User: An arginine juts from a strand in the middle of this binding site. The target is a ferrous iron transporter FeoA-like domain-containing protein from Chromatiaceae, and the design is an 84-residue minibinder.

Target: MADDNTLVRVCTLLGGRQLVRRLTELGLNQGAELRVVQRQGGGLIVARGETRIALGGGMAAKILVTDAAIA

Starting binder: SPERDMRIIVNVLVAIMPFISRLMERQKKGEITLEEIEAEVEQEVPDQTRYLAEQGLDLEVKVELAKDGKEVTDYLIIIRPRPQ

Modelled complex:
Amino acid sequence: MADDNTLVRVCTLLGGRQLVRRLTELGLNQGAELRVVQRQGGGLIVARGETRIALGGGMAAKILVTDAAIA
Amino acid sequence: SPERDMRIIVNVLVAIMPFISRLMERQKKGEITLEEIEAEVEQEVPDQTRYLAEQGLDLEVKVELAKDGKEVTDYLIIIRPRPQ
Repeated sequence: MADDNTLVRVCTLLGGRQLVRRLTELGLNQGAELRVVQRQGGGLIVARGETRIALGGGMAAKILVTDAAIA
Repeated sequence: SPERDMRIIVNVLVAIMPFISRLMERQKKGEITLEEIEAEVEQEVPDQTRYLAEQGLDLEVKVELAKDGKEVTDYLIIIRPRPQ
């Protein structure tokens, strides 16, 4: 609850070429700003503009982020 | 209303996420095959897709497969405004 709507920036994608391509098509590539809506079990729900995306835990673990406020 | 739309979106996501996670757990235990997972998803997703379409929203549910194409390893669910 306290972390709802946290603005973060994608720092590093730890996946292979196919995962990076898929995330880039969704606008979740390195440098992208996104909002963490909530965590759900091991997975994560994020927002990018009008798009809402649920990521399974394996995929969520491969997206490293920083707090966007530091920029 | 924007708050109602957000609640609808989150409610659909939190229903589908554990459903797929449960299927993946059963796959790890050898209790369900890839074909059976696909059938379960095909049975569940259309009602959610139709419901969201009535709200002007598009739903995509994608499973990630292992390199050999025979095992689900993760998932991705996308909800966005419908294109015209």

How do they meet?

Reply: All structures and outcomes here are computed by comparing predicted interfaces, not measured. That arginine is target Arg52. The binder's second strand pairs with the target backbone at Arg52, Ala54 and Gly56, while its first helix lies across target Gln40, Ile45 and Arg52. Each step mutates the current lead, meaning the best binder so far.

User: Judge the Pro18Asn and Val63Ile variant: does predicted binding drop?

Reply: No, it climbs, and both mutations carry forward. In the helix, Pro18 only grazes target Gln40, whereas the Asn18 amide hydrogen-bonds to it. Position 63, in the first strand, has no lasting target contact either way. The new bond is a plausible cause, but neither mutation is tested alone.

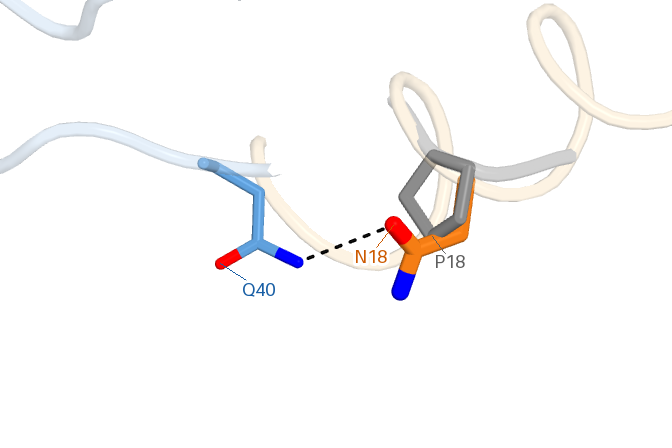
Pro18Asn beside target Gln40, with the old side chain gray, the new one orange and target residues blue. Dashes in these pictures mark polar contacts in a single prediction; only those that persist from model to model count as bonds in the text.

User: True or false: Met6Glu changes predicted binding very little.

Reply: False; it improves, giving a new current lead. Met6, in the helix, rests against target Arg52. Glu6 forms salt bridges with target Arg35 and Arg52 and touches Val37, so a carboxylate appears to suit this basic patch better than methionine.

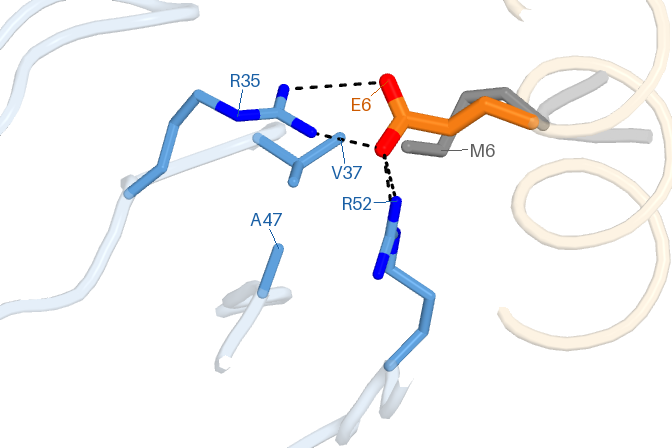
Met6Glu with target Arg35, Val37 and Arg52.

User: Is Leu13Phe with Met17Asn predicted to bind worse than the current lead?

Reply: Yes, far worse. Helix residues Leu13 and Met17 normally cover target Ile45 and Ala54. The variant cannot be placed reliably on the target, so there are no new contacts to explain the loss.

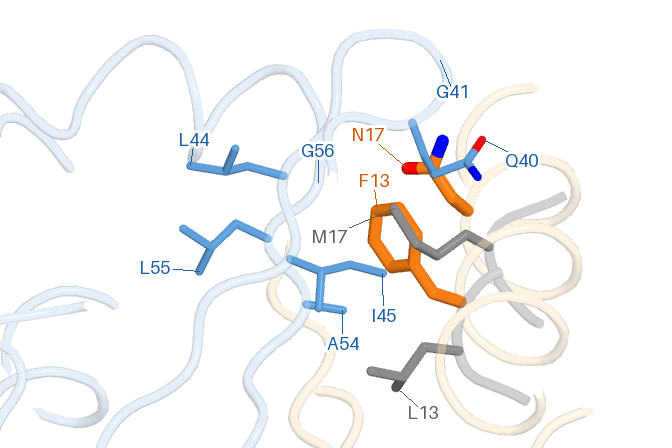
Leu13Phe and Met17Asn with target Gln40, Ile45 and Ala54.

User: Would Asn18Glu strengthen the modelled grip?

Reply: No, it stays roughly where it is, and Asn18 remains. Both side chains hydrogen-bond to target Gln40, suggesting that an amide or a carboxylate can serve.

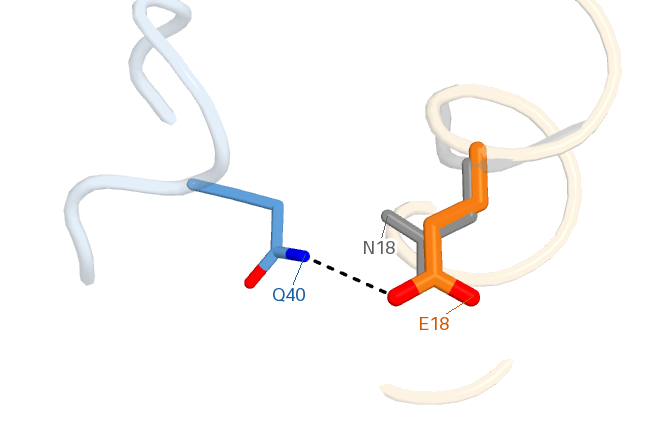
Asn18Glu beside target Gln40.

User: Are Ile77Val and Ile79Trp tolerated without loss of predicted affinity?

Reply: No, it falls. These strand positions keep their backbone bonds to target Ala54 and Arg52, and Trp79 also leans on that arginine, but binder Tyr75 loses target Leu55. Intact strand pairing seems insufficient, though either mutation could be responsible.

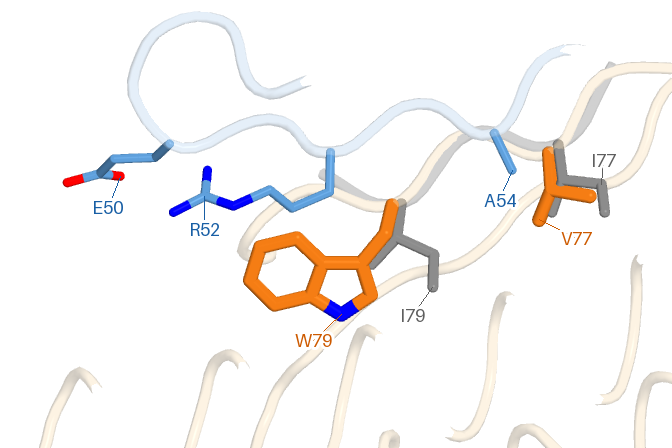
Ile77Val and Ile79Trp with target Glu50, Arg52 and Ala54.

User: Judge Leu13Ala with Leu76Ile: does computed binding drop?

Reply: No, it holds steady, and neither is kept. Small Ala13 only skims target Ile45 and Ala54 and no longer reaches Arg52. On the strand, Ile76 retains target Arg22, Leu26 and Met59 and adds Leu55. A gain may offset a loss, or both may matter little.

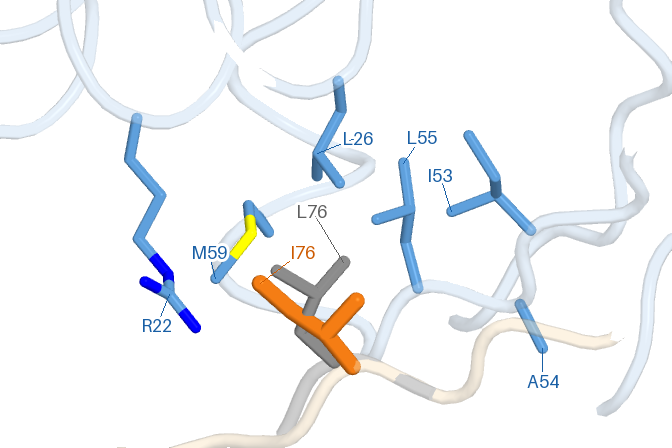
Leu76Ile among target Arg22, Leu26, Leu55 and Met59.

User: True or false: Asn18Glu with Leu76Lys hardly alters predicted binding.

Reply: True, so the current lead stands. Glu18 preserves the bond to target Gln40, while Lys76 keeps target Met59 but gives up Arg22 and Leu26. Position 76 appears forgiving, even of a charge.

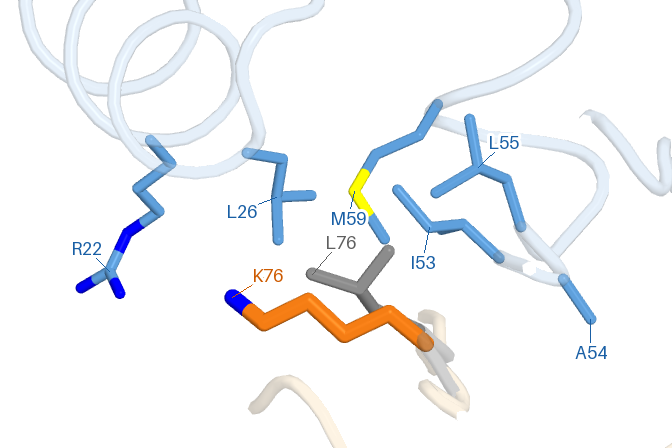
Leu76Lys near target Arg22, Leu26 and Met59.

User: Is the Tyr75Pro and Leu76Phe variant expected to bind worse?

Reply: Yes, worse. Pro75 keeps the backbone bond to target Gly56 but loses Leu55, and Phe76 trades target Arg22 for Ile53 and Leu55. Proline often fits strands poorly, though this step alone cannot assign the blame.

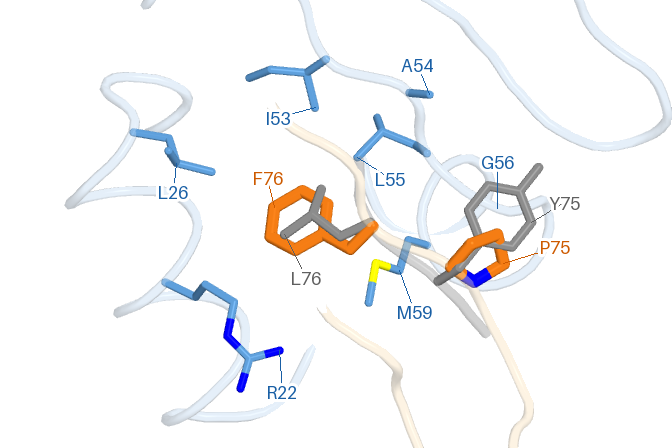
Tyr75Pro and Leu76Phe with target Leu26, Leu55, Gly56 and Met59.

User: Would Leu13Trp with Val14Ile tighten the predicted hold?

Reply: No, it weakens greatly. Trp13 spreads over target Gln38, Gln40, Gly43, Leu44, Ile45 and Ala54, while binder Met17 loses target Gly43, Ile45 and Ala54. Ile14 merely brushes target Gln38 and Gln40. The bulky indole may be crowding the methionine out.

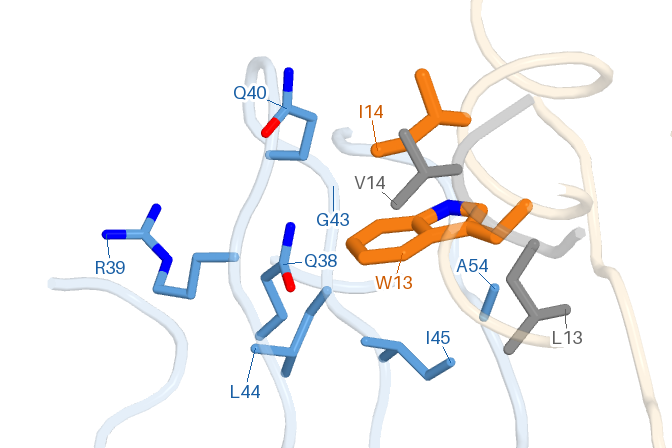
Leu13Trp and Val14Ile with target Gln38, Gln40, Ile45 and Ala54.

User: Is Glu6Tyr tolerated without loss of computed affinity?

Reply: Yes, it is about unchanged, and Glu6 stays. Tyr6 lies against target Arg52 in place of the salt bridges to Arg35 and Arg52. Charge therefore seems optional here, perhaps because an aromatic ring also pairs well with arginine.

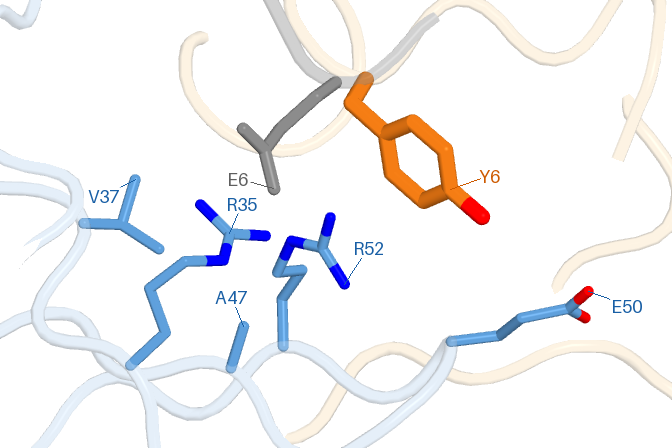
Glu6Tyr with target Arg35, Val37 and Arg52.

User: Judge Ile9Asp: does modelled binding drop?

Reply: No, it holds level, and Ile9 is retained. Both residues touch target Arg52 from the helix, and Asp9 adds a salt bridge. With binder Glu6 already engaging that arginine, another acid may have little to offer.

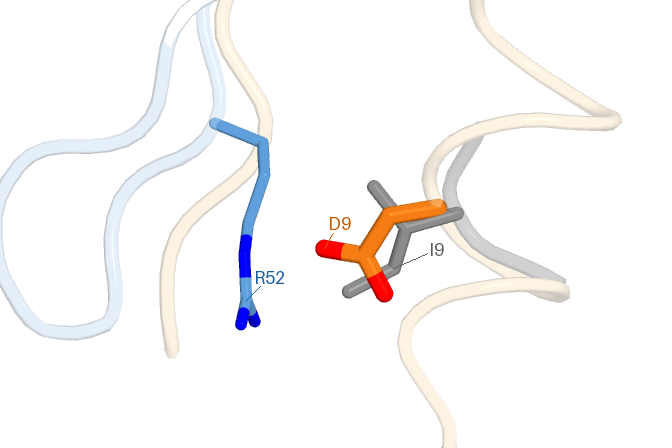
Ile9Asp beside target Arg52.

User: True or false: Leu76Phe alone makes little difference to predicted binding.

Reply: True, and Leu76 stays. The ring meets target Arg22, Leu26 and Met59, just as leucine does. That points to Tyr75Pro, or the combination, as the source of the earlier pair's loss.

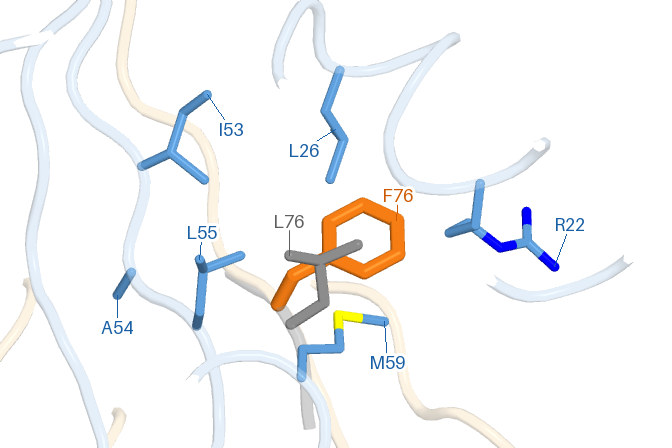
Leu76Phe among target Arg22, Leu26 and Met59.

User: Is Leu13Tyr with Met17Trp predicted to bind worse than the current lead?

Reply: Yes, much worse. No trustworthy arrangement of the complex emerges, so the cause is uncertain. Large rings at both positions may simply not fit where leucine and methionine cover target Ile45 and Ala54.

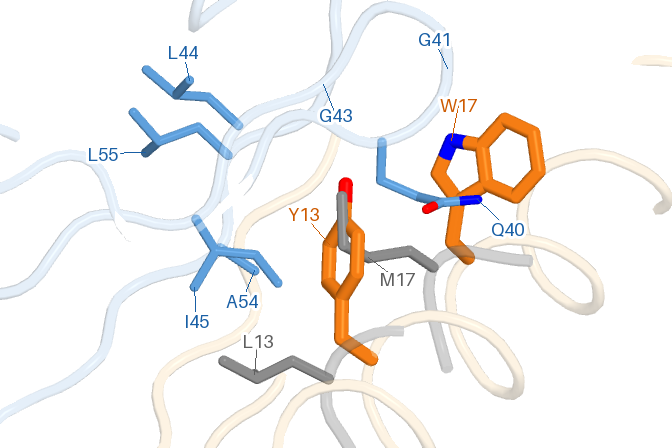
Leu13Tyr and Met17Trp with target Gln40, Gly43, Ile45 and Ala54.

User: Would Glu64Leu with Arg80Tyr strengthen the computed grip?

Reply: No, it weakens. On the first strand, Leu64 forfeits the salt bridge to target Arg22 and scarcely reaches Leu19. On the second, Tyr80 keeps target Thr51, touches Leu26 and hydrogen-bonds to Arg22. Meanwhile binder Leu76 loses target Arg22 and Leu26, and binder Asn18 loses its bond to target Gln40. The new contacts apparently fail to repay those losses.

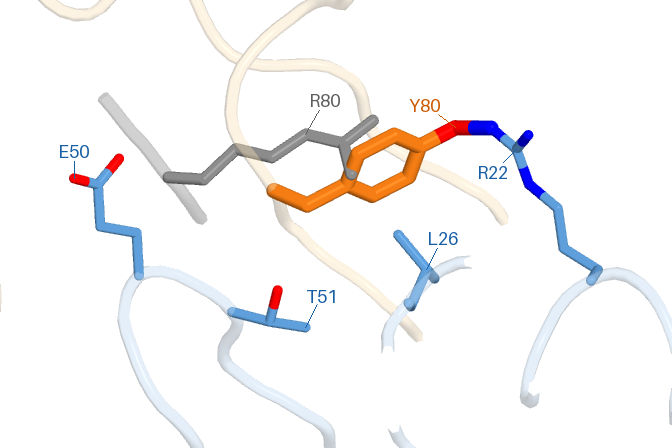
Arg80Tyr with target Arg22, Leu26 and Thr51.

User: Is Leu13Phe alone tolerated without loss of predicted affinity?

Reply: Yes, with essentially no change, so Leu13 remains. Phe13 keeps target Ile45, Arg52 and Ala54 and adds Ile53. The earlier collapse therefore probably reflects Met17Asn, which puts a short polar group over a nonpolar patch, or the two mutations together.

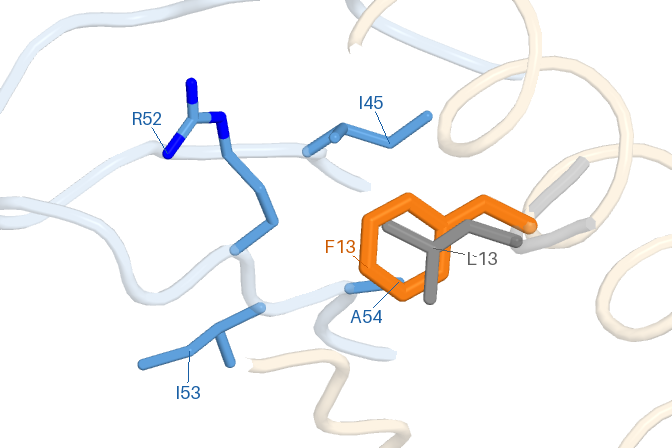
Leu13Phe with target Ile45, Arg52, Ile53 and Ala54.

User: Judge Val14Ile with Arg80Gln: does predicted binding drop?

Reply: No, it rises, and this becomes the current lead. Ile14 touches target Gln40 as valine does, while Gln80 adds a hydrogen bond to the existing contact with target Thr51. Binder Val10 also gains target Ile45, and binder Leu76 exchanges target Arg22 for Leu55. The new bond, or less positive charge facing an arginine-rich site, could help, but neither mutation is isolated.

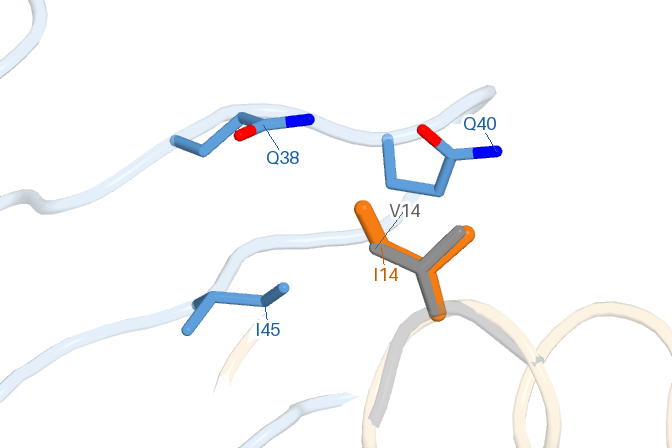
Val14Ile near target Gln38, Gln40 and Ile45.

User: True or false: Tyr75Phe with Gln80Arg changes modelled binding very little.

Reply: False; it deteriorates. Phe75 preserves the backbone bond and contact with target Gly56, while Arg80 still touches target Thr51 but lacks the hydrogen bond. This supports a role for Gln80, although removing the tyrosine hydroxyl could also count.

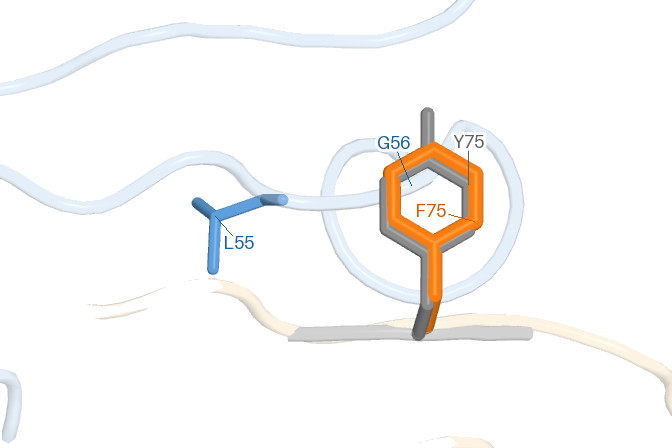
Tyr75Phe beside target Leu55 and Gly56.

User: Is the Arg7His and Asp74Asn variant expected to bind worse?

Reply: Yes, worse. In the helix, His7 loses arginine's hydrogen bond to target Gln38. On the strand, Asp74 bonds to the backbone of target Gly58 and Met59, whereas Asn74 only touches target Gly57 and Met59. A carboxylate plausibly suits the backbone NH groups at the start of that target helix, but either loss could matter.

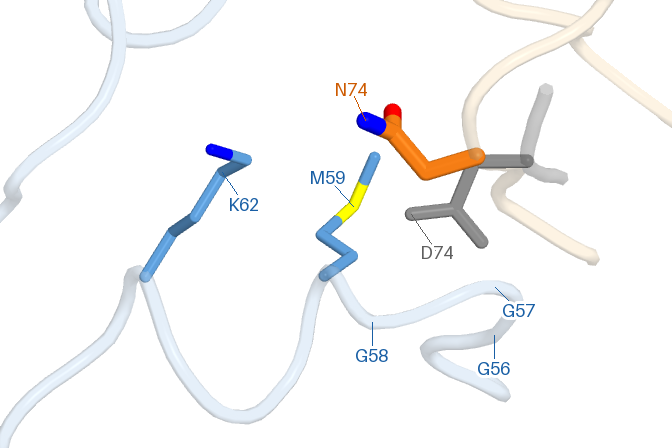
Asp74Asn with target Gly56, Gly57, Gly58 and Met59.

User: Would Glu64Tyr strengthen the predicted grip?

Reply: No, it loosens. Tyr64 touches target Arg22 but cannot form glutamate's salt bridge. Binder Asn18 also loses its bond to target Gln40, and binder Leu76 leaves target Leu26, despite new contacts around target Leu19. Together with the Glu64Leu step, this suggests the acid helps keep the binder seated.

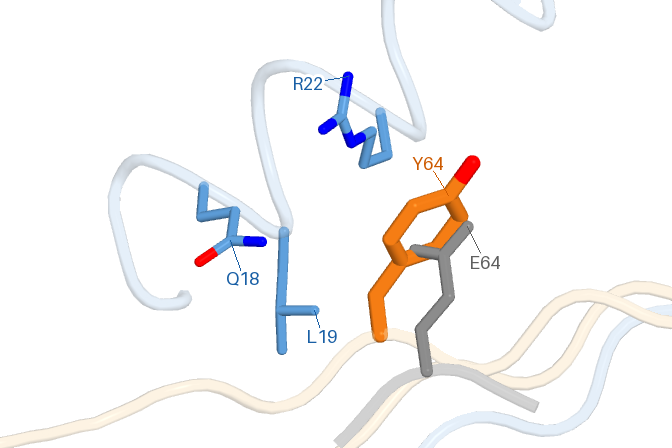
Glu64Tyr near target Gln18, Leu19 and Arg22.

User: Which design comes out best overall?

Reply: The one carrying Met6Glu, Val14Ile, Pro18Asn, Val63Ile and Arg80Gln. It is predicted to bind far better than the start, with a confidently modelled interface.

Final binder: SPERDERIIVNVLIAIMNFISRLMERQKKGEITLEEIEAEVEQEVPDQTRYLAEQGLDLEVKIELAKDGKEVTDYLIIIQPRPQ

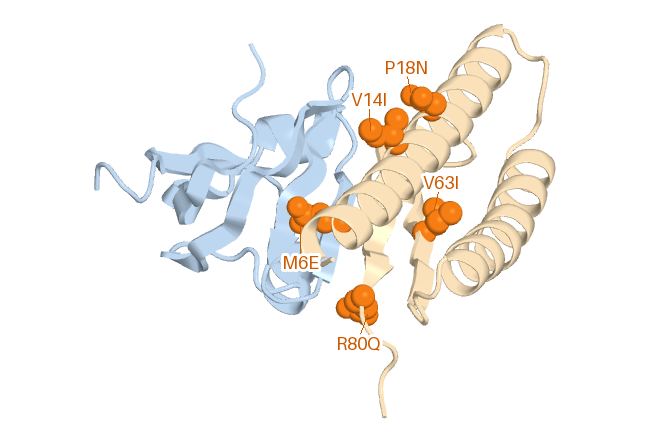
The final complex, with the target pale blue, the binder pale orange and side chains that differ from the start as orange spheres.

User: What does this target want from a binder?

Reply: The predictions favor a strand whose positions 75, 77 and 79 pair with the backbone of target Gly56, Ala54 and Arg52, alongside a helix that lays medium-sized nonpolar residues, Leu13 and Met17, over target Ile45 and Ala54.

Around that core they favor polar partners: glutamate or tyrosine at binder position 6 against target Arg52, and glutamate at 64 for target Arg22. With less certainty, because the evidence involves paired mutations, they favor asparagine or glutamate at 18 for target Gln40, glutamine at 80 for target Thr51, arginine at 7 for target Gln38, and aspartate at 74 for the backbone of target Gly58 and Met59. Binder position 76 accepts varied side chains, and 13 has room for phenylalanine.

The predictions argue against removing the acid at 64. They also disfavor the combinations that put proline at 75, valine at 77 with tryptophan at 79, and above all tryptophan or tyrosine at 13, or asparagine or tryptophan in place of the binder's Met17.